# Substitutions in an antibody Fv against a NIPSNAP protein

Target, a NIPSNAP protein from Pseudomonadota: MYVERCTYHCLPDRLPALLDRFRNDTLRLFEKHDFRPLGFFVTEFGQNRPELVYLLAWDSLDQRMAAWQAFRADPEWTVARKKSEEDGFLVDAMSNDILIPTDFSPIR

Starting Fv: VH: EVQLVESGGGLVQPGGSLRLSCAASGFDIENYVIHWVRQAPGKGLEWVASIEFFEGYESYADSVKGRFTISADTSKNTAYLQMNSLRAEDTAVYYCARNLSSYTISSSGFGYWGQGTLVTVSS VL: DIQMTQSPSSLSASVGDRVTITCRASQSISNYLAWYQQKPGKAPKLLIYSATSLQSGVPSRFSGSRSGTDFTLTISSLQPEDFATYYCQQFYKLPLTFGQGTKVEIK

Co-folded model of the target and the binder:
């Protein structure tokens, strides 16, 4: 199993709009394309606030590649992204990491 | 060393098509945003299109929507601009550029530029 | 669309002069503004990002500042190699837009 950690650094005062896009569009699109979220978090303390962090589970990197390709090609995503940024961009940095759980991890 | 090399420019008649290429080296394009910016002779800079890979998002200037398509082949580390239904006002040097920071259009400006390829649309 | 208005459109100055170029945004863009230098026949080069941050390898005589929607590029002591056209660009929202350019000529 692989875990993908995605980190979004929001523009000032734009975190509520980013969360709205996730709540109203991104979560549904993740379900549509067989994404497996493990959790969604906002950074409560840290130097990179405002920030959204979420974790995705994958059985293989090929599965991950196919799911993301389907998500990226979905016209519903393009519409959602454009609508969410009509008043300006939401995110000024994104990063991801592909993690492998340790043998002592509750998630394996 | 980060490099961007444009190719595919040339002379074309109105209504014609061209495909521009932006070959990237020193970084993986899937980790950044690639832009096309054009400059008509003696004129200023005009943003044309951008492609973001992380979530997948292509965007276009109104002047080219429906006629131009930005795309990429990440296995070749190359971005493309398919230009259809070309008009005389599309005559310009076309630059490929990369944002300074990874992944998002709203990052710290365009840190790296190719040297440009000339497109001339004339009968 | 966010309109970026540069002034002046051109200027002439002597080596050693302090040069100031202004860019005004038609709405708030926070600090999401970049400055570029372009020499004839060359691609643009990033000078300043995030309104005030100097790009690596750019001489310290270049600086950027912001007051509301007014942005300023300053060259503290003009050098012969600073003959170029300068552009501002907002990256706050789509469409991405540039100013019209300011041509700097050295006497």
């Amino acid at each position: 199993m692989y875990v993908e950690r995605c980190t979004y650094h929001c523009l000032p005062d734009r975190l509520p709009a980013l969360l709205d896009r996730f709540r109203n569009d991104t979560l549904r699109l993740f379900e549509k394309h067989d994404f497996r979220p493990l959790g969604f978090f906002v950074t409560e303390f840290g130097q990179n606030r405002p920030e959204l962090v979420y974790l995705l589970a994958w059985d293989s990197l090929d599965q991950r590649m196919a799911a993301w390709q389907a998500f990226r090609a979905d016209p519903e995503w393009t519409v959602a992204r454009k609508k969410s940024e009509e008043d300006g961009f939401l995110v000024d940095a994104m990063s991801n990491d592909i993690l492998i759980p340790t043998d002592f991890s509750p998630i394996r | 060393e980060v490099q961007l090399v444009e190719s595919g420019g040339g002379l074309v008649q109105p209504g014609g098509s061209l495909r521009l290429s932006c070959a990237a080296s020193g970084f993986d394009i899937e980790n950044y945003v690639i832009h096309w910016v054009r400059q008509a002779p003696g004129k200023g800079l005009e943003w044309v299109a951008s492609i973001e890979f992380f979530e997948g998002y292509e965007s276009y200037a109104d002047s080219v929507k429906g006629r131009f398509t930005i795309s990429a082949d990440t296995s070749k580390n190359t971005a493309y601009l398919q230009m259809n239904s070309l008009r005389a006002e599309d005559t310009a040097v076309y630059y490929c550029a990369r944002n300074l920071s990874s992944y998002t259009i709203s990052s710290s400006g365009f840190g790296y530029w190719g040297q440009g390829t000339l497109v001339t649309v004339s009968s | 669309d966010i309109q970026m208005t540069q002034s002046p459109s051109s200027l002439s100055a002597s080596v050693g002069d302090r040069v100031t170029i202004t860019c005004r945004a038609s709405q708030s863009i926070s600090n999401y503004l970049a400055w570029y230098q372009q020499k004839p026949g060359k691609a643009p080069k990033l000078l300043i990002y995030s309104a005030t941050s100097l790009q690596s390898g750019v001489p310290s005589r270049f600086s950027g500042s912001r007051s509301g929607t007014d942005f300023t590029l300053t060259i503290s002591s003009l050098q012969p190699e600073d003959f170029a056209t300068y552009y501002c660009q907002q990256f706050y929202k789509l469409p991405l837009t540039f100013g019209q350019g300011t041509k700097v000529e050295i006497k």

Residues are numbered sequentially along each chain. HC and LC mark the binder's heavy and light chains, and unprefixed residues belong to the target. Every structure and outcome here is computed, with no binding measurements behind it.

The site spans strands bearing Tyr8 and Asp92 to Asn96, helices bearing Arg21, Arg72, Trp77 and Arg81, and loops around Leu11 and Phe89. CDR-H2 bridges helices and strands, CDR-H3 runs alongside Asp92 to Met94, and the light chain meets the loops. Each candidate is built on and compared with the template, the best design so far.

## Candidate 1

The substitutions are HC Phe53→Leu + HC Phe54→Leu. Both original residues hydrogen-bond to Arg72 through their backbones, and HC Phe54 also rests against Cys6, Tyr8, Met94 and Asn96.

Swap them in and the Fv ends up a weaker predicted binder. HC Leu53 loses its bond, while HC Leu54 keeps Arg72 and Met94 alone. Leucine probably cannot cover the strand surface as a flat ring does.

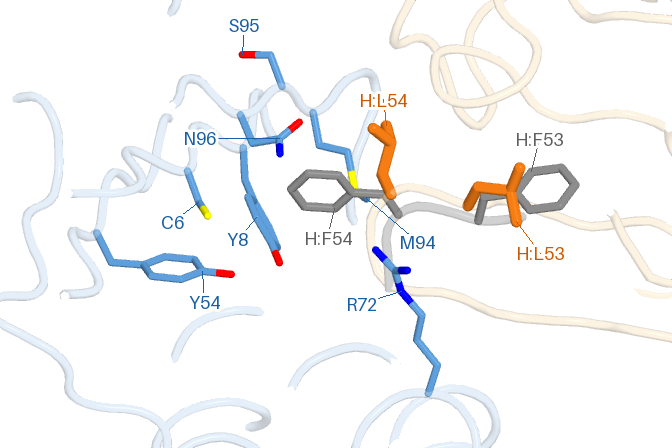
HC Phe53→Leu + HC Phe54→Leu near Tyr8, Arg72 and Met94, with old side chains gray, new ones orange and target residues blue. Here and below, any dashes link polar atoms that lie close in one sampled model; some don't hold up in repeat predictions, and the text doesn't count them.

## Candidate 2

In HC Glu30→Asp + HC Asn31→Glu + LC Ser53→Thr, none of the replaced residues touches the target consistently.

The verdict is improved predicted binding, and this becomes the template. The new residues also stay clear of the target, so contacts do not explain the gain.

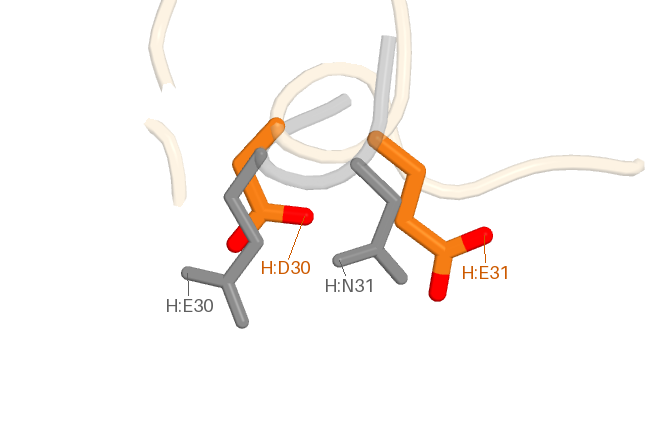
HC Glu30→Asp + HC Asn31→Glu, with no target residue near enough to draw.

## Candidate 3

Next is HC Phe54→Trp + HC Tyr103→Asp + HC Ser107→Asp. HC Phe54 covers the strands, HC Tyr103 lies against Met94 and Ser95 with a backbone-to-backbone bond to Met94, and HC Ser107 touches Asp92.

The complex is likely looser than the template's. HC Trp54 reaches Trp68 and bonds to Asn96 but leaves Tyr8, and HC Asp103 loses the backbone bond. HC Asp107 only grazes Asp92, perhaps repelled by its charge.

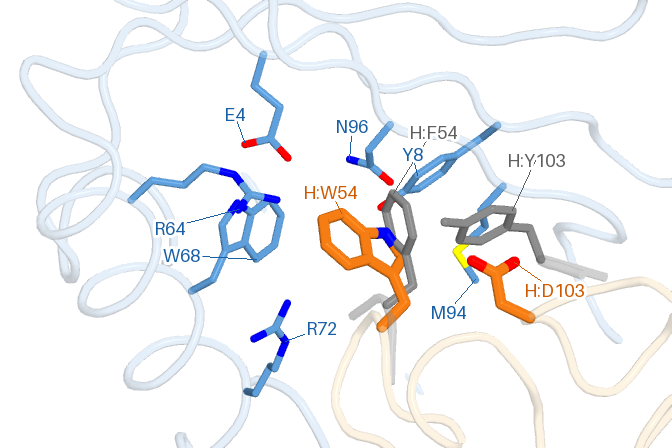
HC Phe54→Trp + HC Tyr103→Asp with Tyr8, Trp68, Met94 and Asn96.

## Candidate 4

HC Tyr103→Ser + LC Lys93→Tyr replaces the backbone partner of Met94 and a lysine touching Gly88.

Introduced together, they are a predicted setback for binding. LC Tyr93 adds contact with Asp87, but HC Ser103 merely brushes the strand. Its lost bond to Met94 is a plausible cause.

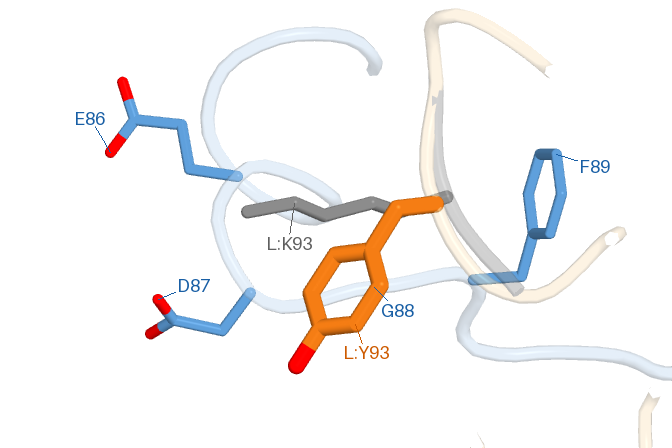
LC Lys93→Tyr beside Asp87 and Gly88.

## Candidate 5

This candidate carries HC Gly56→Val + LC Tyr32→Trp. The glycine's backbone bonds to Trp77, and the tyrosine leans on Leu11.

The computed outcome is strongly negative for binding. The Fv cannot be placed reliably, so there are no contacts to interpret. Both residues are larger, making crowding one possibility.

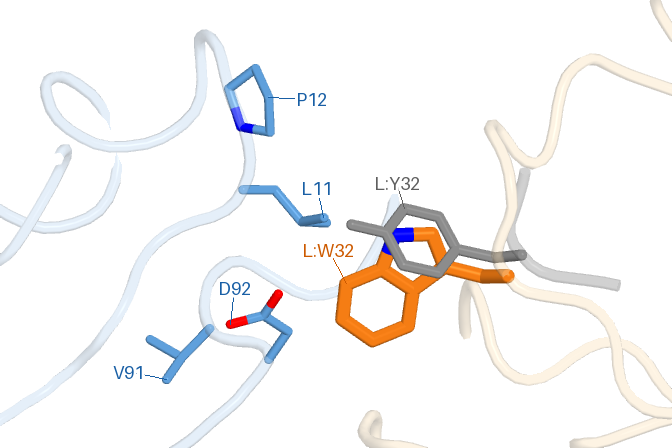
LC Tyr32→Trp with Leu11, Pro12 and Asp92.

## Candidate 6

HC Gly56→Glu + LC Tyr92→Gln alters the same glycine and a tyrosine that touches Gly88 and pairs with the Phe89 backbone.

With this pair, the Fv ends up a much weaker predicted binder. HC Glu56 forms a salt bridge with Arg72, but its Trp77 bond disappears, as do the Arg72 bonds of HC Phe53 and HC Phe54. LC Gln92 keeps only the backbone pairing. A side chain at HC 56 seems to displace CDR-H2.

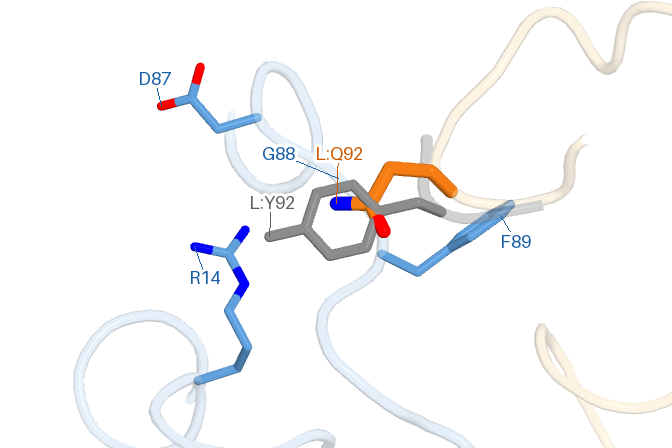
LC Tyr92→Gln near Arg14, Gly88 and Phe89.

## Candidate 7

In HC Ile34→Met + LC Phe91→Leu, the isoleucine has no lasting target contact and the phenylalanine just skims Phe89.

The predicted verdict is improved binding, and both carry forward. Neither position gains contacts, but LC Lys93 now bonds to the Glu86 backbone. The benefit may be indirect, through how the binder's loops settle.

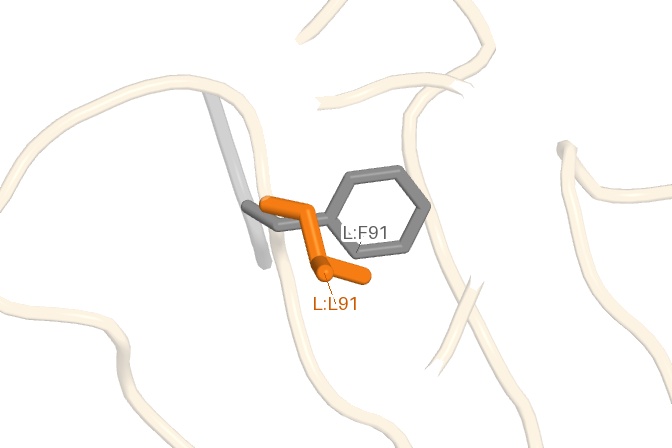
LC Phe91→Leu, with no target residue within drawing distance.

## Candidate 8

Here HC Phe54→Trp + HC Ile105→Asn + LC Leu94→Phe are combined. HC Phe54 covers Tyr8 and Met94 to Asn96, HC Ile105 touches Phe89, Asp92 and Met94, and LC Leu94 meets Phe89.

The resulting complex is likely looser. HC Trp54 again leaves Tyr8, HC Asn105 gains a bond to the Val91 backbone but loses Met94, and LC Phe94 keeps Phe89. HC Glu52 and HC Glu55 also lose Met94, suggesting that poorer coverage of this nonpolar residue contributes.

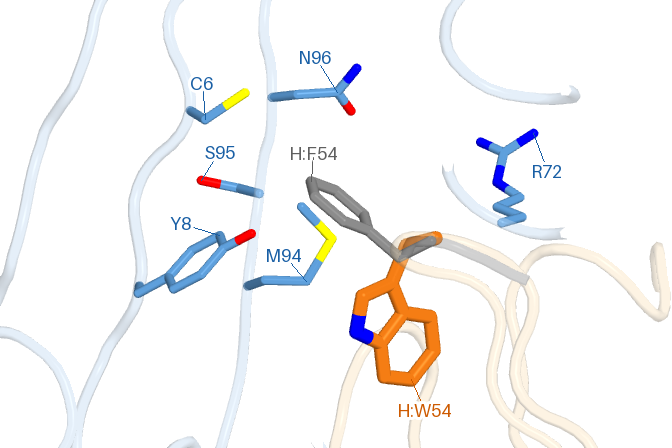
HC Phe54→Trp with Tyr8, Arg72 and Met94.

## Candidate 9

HC Phe54→Tyr + HC Ser107→Gly adds a hydroxyl to the ring over the strands and removes a serine bonded to the Asp92 backbone.

For modelled binding, this is a setback. HC Tyr54 bonds to Glu4 but gives up Tyr8 and Met94. HC Gly107 hardly reaches Asp92, and HC Tyr103 and HC Ile105 lose their backbone pairing. The new bond apparently cannot repay these losses.

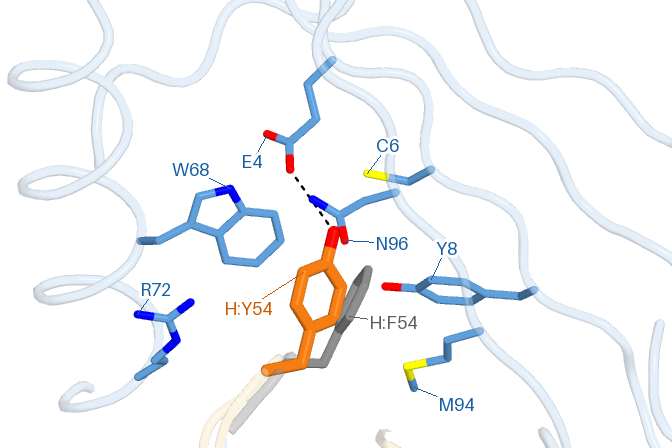
HC Phe54→Tyr near Glu4, Tyr8 and Met94.

## Candidate 10

HC Gly56→Arg + LC Leu94→Lys places positive charges at residues that meet Trp77 and Phe89, respectively.

Computed against the template, the outcome is sharply negative. LC Lys94 still touches Phe89, while HC Arg56 loses the Trp77 bond and sits against the like-charged Arg72. Repulsion may contribute, but valine and glutamate also accompanied large losses, suggesting that HC 56 needs glycine's small size or flexibility.

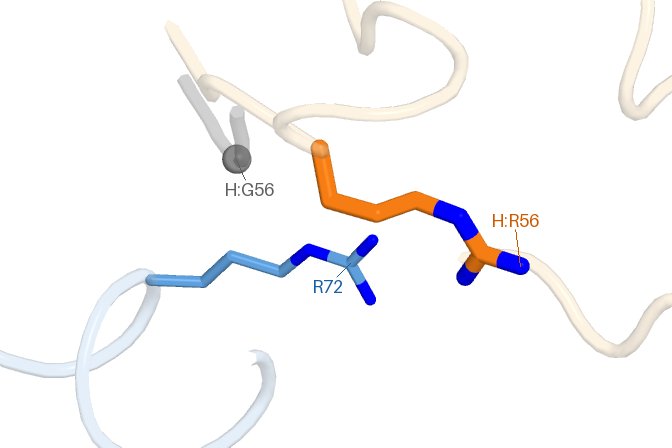
HC Gly56→Arg beside Arg72.

## Candidate 11

HC Tyr103→Asn + HC Ile105→His changes two residues whose backbones pair with Met94 and Asp92, respectively. The isoleucine also touches Phe89 and Met94.

Swap these in and the Fv ends up a stronger predicted binder, the new template. Both backbone pairings survive. HC His105 leaves Met94 but keeps Phe89 and hydrogen-bonds to Arg81. Its polar ring may suit a spot between an aromatic and a charged residue, though the two substitutions cannot be credited separately.

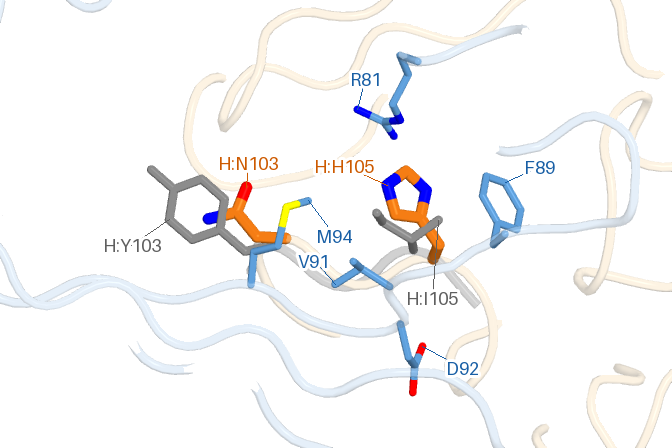
HC Tyr103→Asn + HC Ile105→His with Arg81, Phe89, Asp92 and Met94.

## Candidate 12

The set is HC Asn103→Gly + HC Ser106→Gly + LC Tyr92→Phe. HC Asn103 pairs with Met94, HC Ser106 touches Leu11 and bonds to Asp92, and LC Tyr92 now touches Leu11 and bonds to Arg14.

The verdict is reduced predicted binding. Both glycines lose their bonds, as does HC His105 with Asp92, perhaps because the loop becomes too flexible. LC Phe92, lacking a hydroxyl, loses Arg14 and lies against Asp87 and Gly88.

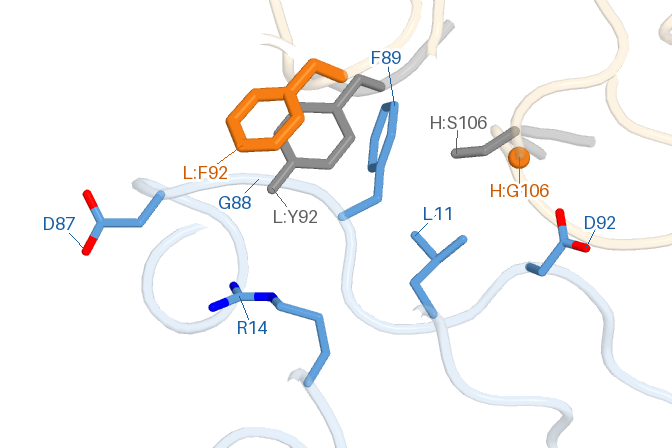
LC Tyr92→Phe + HC Ser106→Gly with Leu11, Arg14 and Asp92.

## Candidate 13

In HC Glu55→His + HC Ser107→Thr, the glutamate forms salt bridges with Arg21 and Arg81 and contacts Tyr8, Trp77 and Met94. The serine bonds to Asp92.

This complex is likely far looser than the template's. HC Thr107 preserves the Asp92 bonds, and HC His55 keeps everything except the salt bridges. The missing negative charge is the probable cause, though HC Phe54 and HC Gly56 also lose contacts.

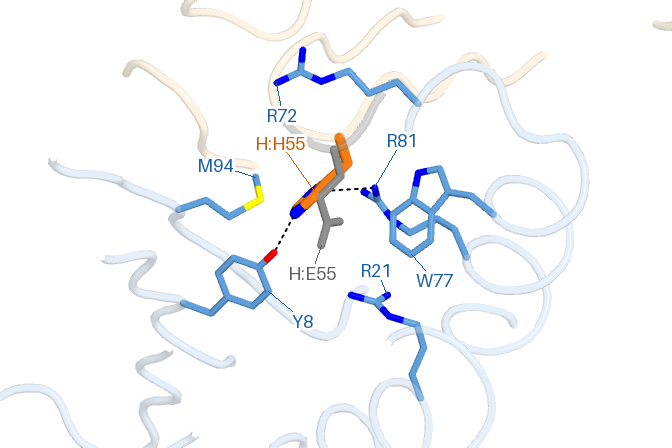
HC Glu55→His with Tyr8, Arg21, Trp77 and Arg81.

## Candidate 14

HC Phe54→Leu + LC Ser30→Thr pairs a change at the ring covering Tyr8 and Met94 to Asn96 with one outside the interface.

Together they are a major predicted setback. HC Leu54 loses Tyr8, Ser95 and Asn96, while LC Thr30 stays away from the target. This is the clearest hint that the phenylalanine itself matters.

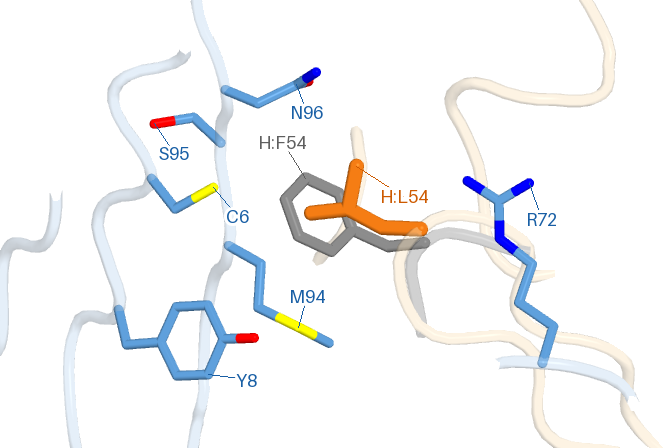
HC Phe54→Leu with Tyr8, Met94, Ser95 and Asn96.

## Candidate 15

The substitutions are HC Glu52→Ile + HC Ser106→Thr + LC Leu91→Gly. The glutamate forms a salt bridge with Arg81 and touches Met94, the serine meets Leu11 and Asp92, and the leucine grazes Phe89.

The computed outcome is heavily negative, and no dependable binding geometry emerges. Removing a partner of Arg81 is one possible cause, but any of the three could contribute.

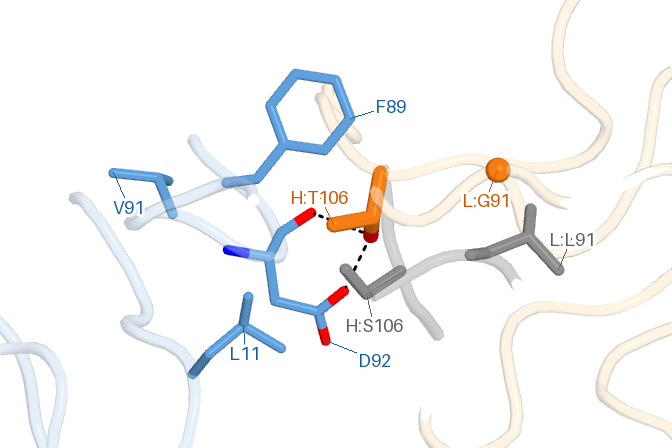
HC Ser106→Thr + LC Leu91→Gly near Leu11, Phe89 and Asp92.

## Candidate 16

HC Phe53→Leu + LC Tyr32→Arg + LC Tyr92→Ile replaces a backbone partner of Arg72 and both tyrosines on Leu11. LC Tyr32 also touches Pro12, and LC Tyr92 bonds to Arg14.

The Fv ends up a far weaker predicted binder. HC Leu53 keeps its bond, but LC Ile92 loses Arg14. LC Arg32 trades Leu11 and Pro12 for a salt bridge with Asp92, which loses its bond to HC Ser106. The nonpolar loop probably suits a ring better than a charge.

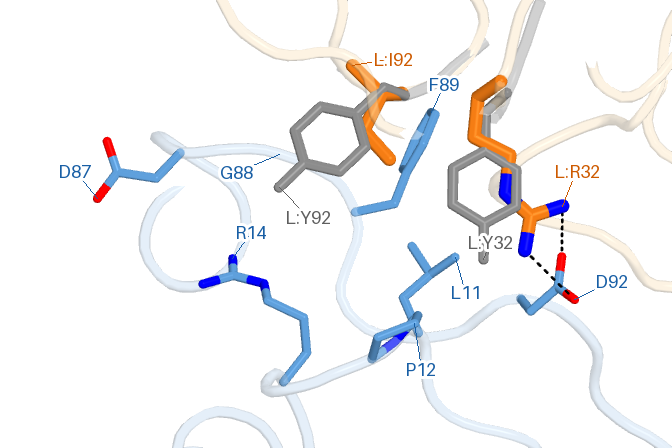
LC Tyr32→Arg + LC Tyr92→Ile with Leu11, Pro12, Arg14 and Asp92.

## Candidate 17

LC Tyr32→Pro + LC Tyr92→Leu + LC Leu96→Phe changes the same tyrosines and a leucine against Phe89.

The verdict is greatly reduced predicted binding. LC Phe96 keeps Phe89, but LC Pro32 loses touch with the target and LC Leu92 retains only its backbone pairing. Uncovering Leu11 and Pro12 and losing the Arg14 bond likely account for much of this.

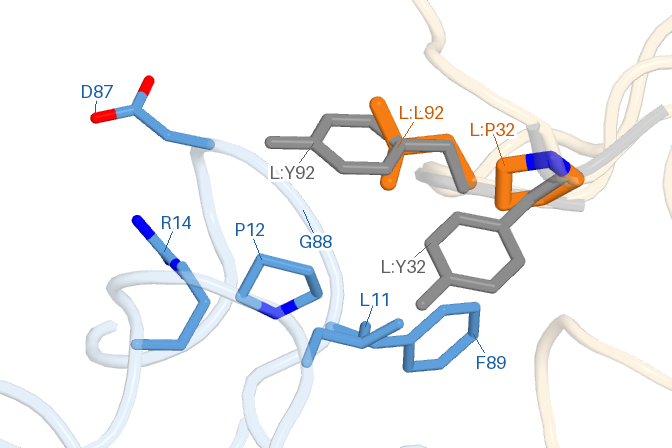
LC Tyr32→Pro + LC Tyr92→Leu with Leu11, Pro12, Arg14 and Phe89.

## The final design

Candidate 11 is the best overall, with a confidently modelled interface and far better predicted binding than the start. It carries HC Glu30→Asp + HC Asn31→Glu + HC Ile34→Met + HC Tyr103→Asn + HC Ile105→His + LC Ser53→Thr + LC Phe91→Leu.

Final sequence: VH: EVQLVESGGGLVQPGGSLRLSCAASGFDIDEYVMHWVRQAPGKGLEWVASIEFFEGYESYADSVKGRFTISADTSKNTAYLQMNSLRAEDTAVYYCARNLSSNTHSSSGFGYWGQGTLVTVSS VL: DIQMTQSPSSLSASVGDRVTITCRASQSISNYLAWYQQKPGKAPKLLIYSATTLQSGVPSRFSGSRSGTDFTLTISSLQPEDFATYYCQQLYKLPLTFGQGTKVEIK

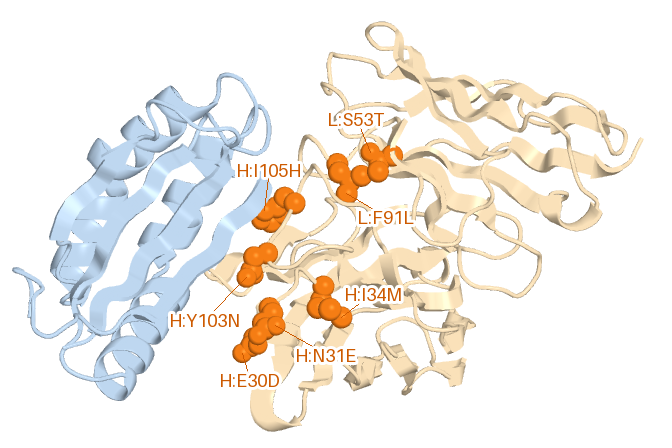
The final complex, target pale blue and binder pale orange, with side chains that differ from the start as orange spheres.

## What this target wants

No substitution was tested alone, so these preferences are inferred. In CDR-H2, the predictions favor acids at HC 52 and HC 55 facing Arg81 and Arg21, phenylalanine at HC 54 over Tyr8 and Met94, and glycine at HC 56 beside Trp77.

In CDR-H3, they favor preserved backbone pairing with Asp92 and Met94, as with HC Asn103 and HC His105, and serines at HC 106 and HC 107. In the light chain, they favor tyrosines at LC 32 and LC 92 against Leu11, Pro12 and Arg14, with leucines at LC 94 and LC 96 around Phe89.

They disfavor a side chain at HC 56, leucine or larger rings at HC 54, loss of the CDR-H2 acids, and extra glycines in CDR-H3. A new salt bridge or hydrogen bond appears to be a poor trade when it displaces these contacts.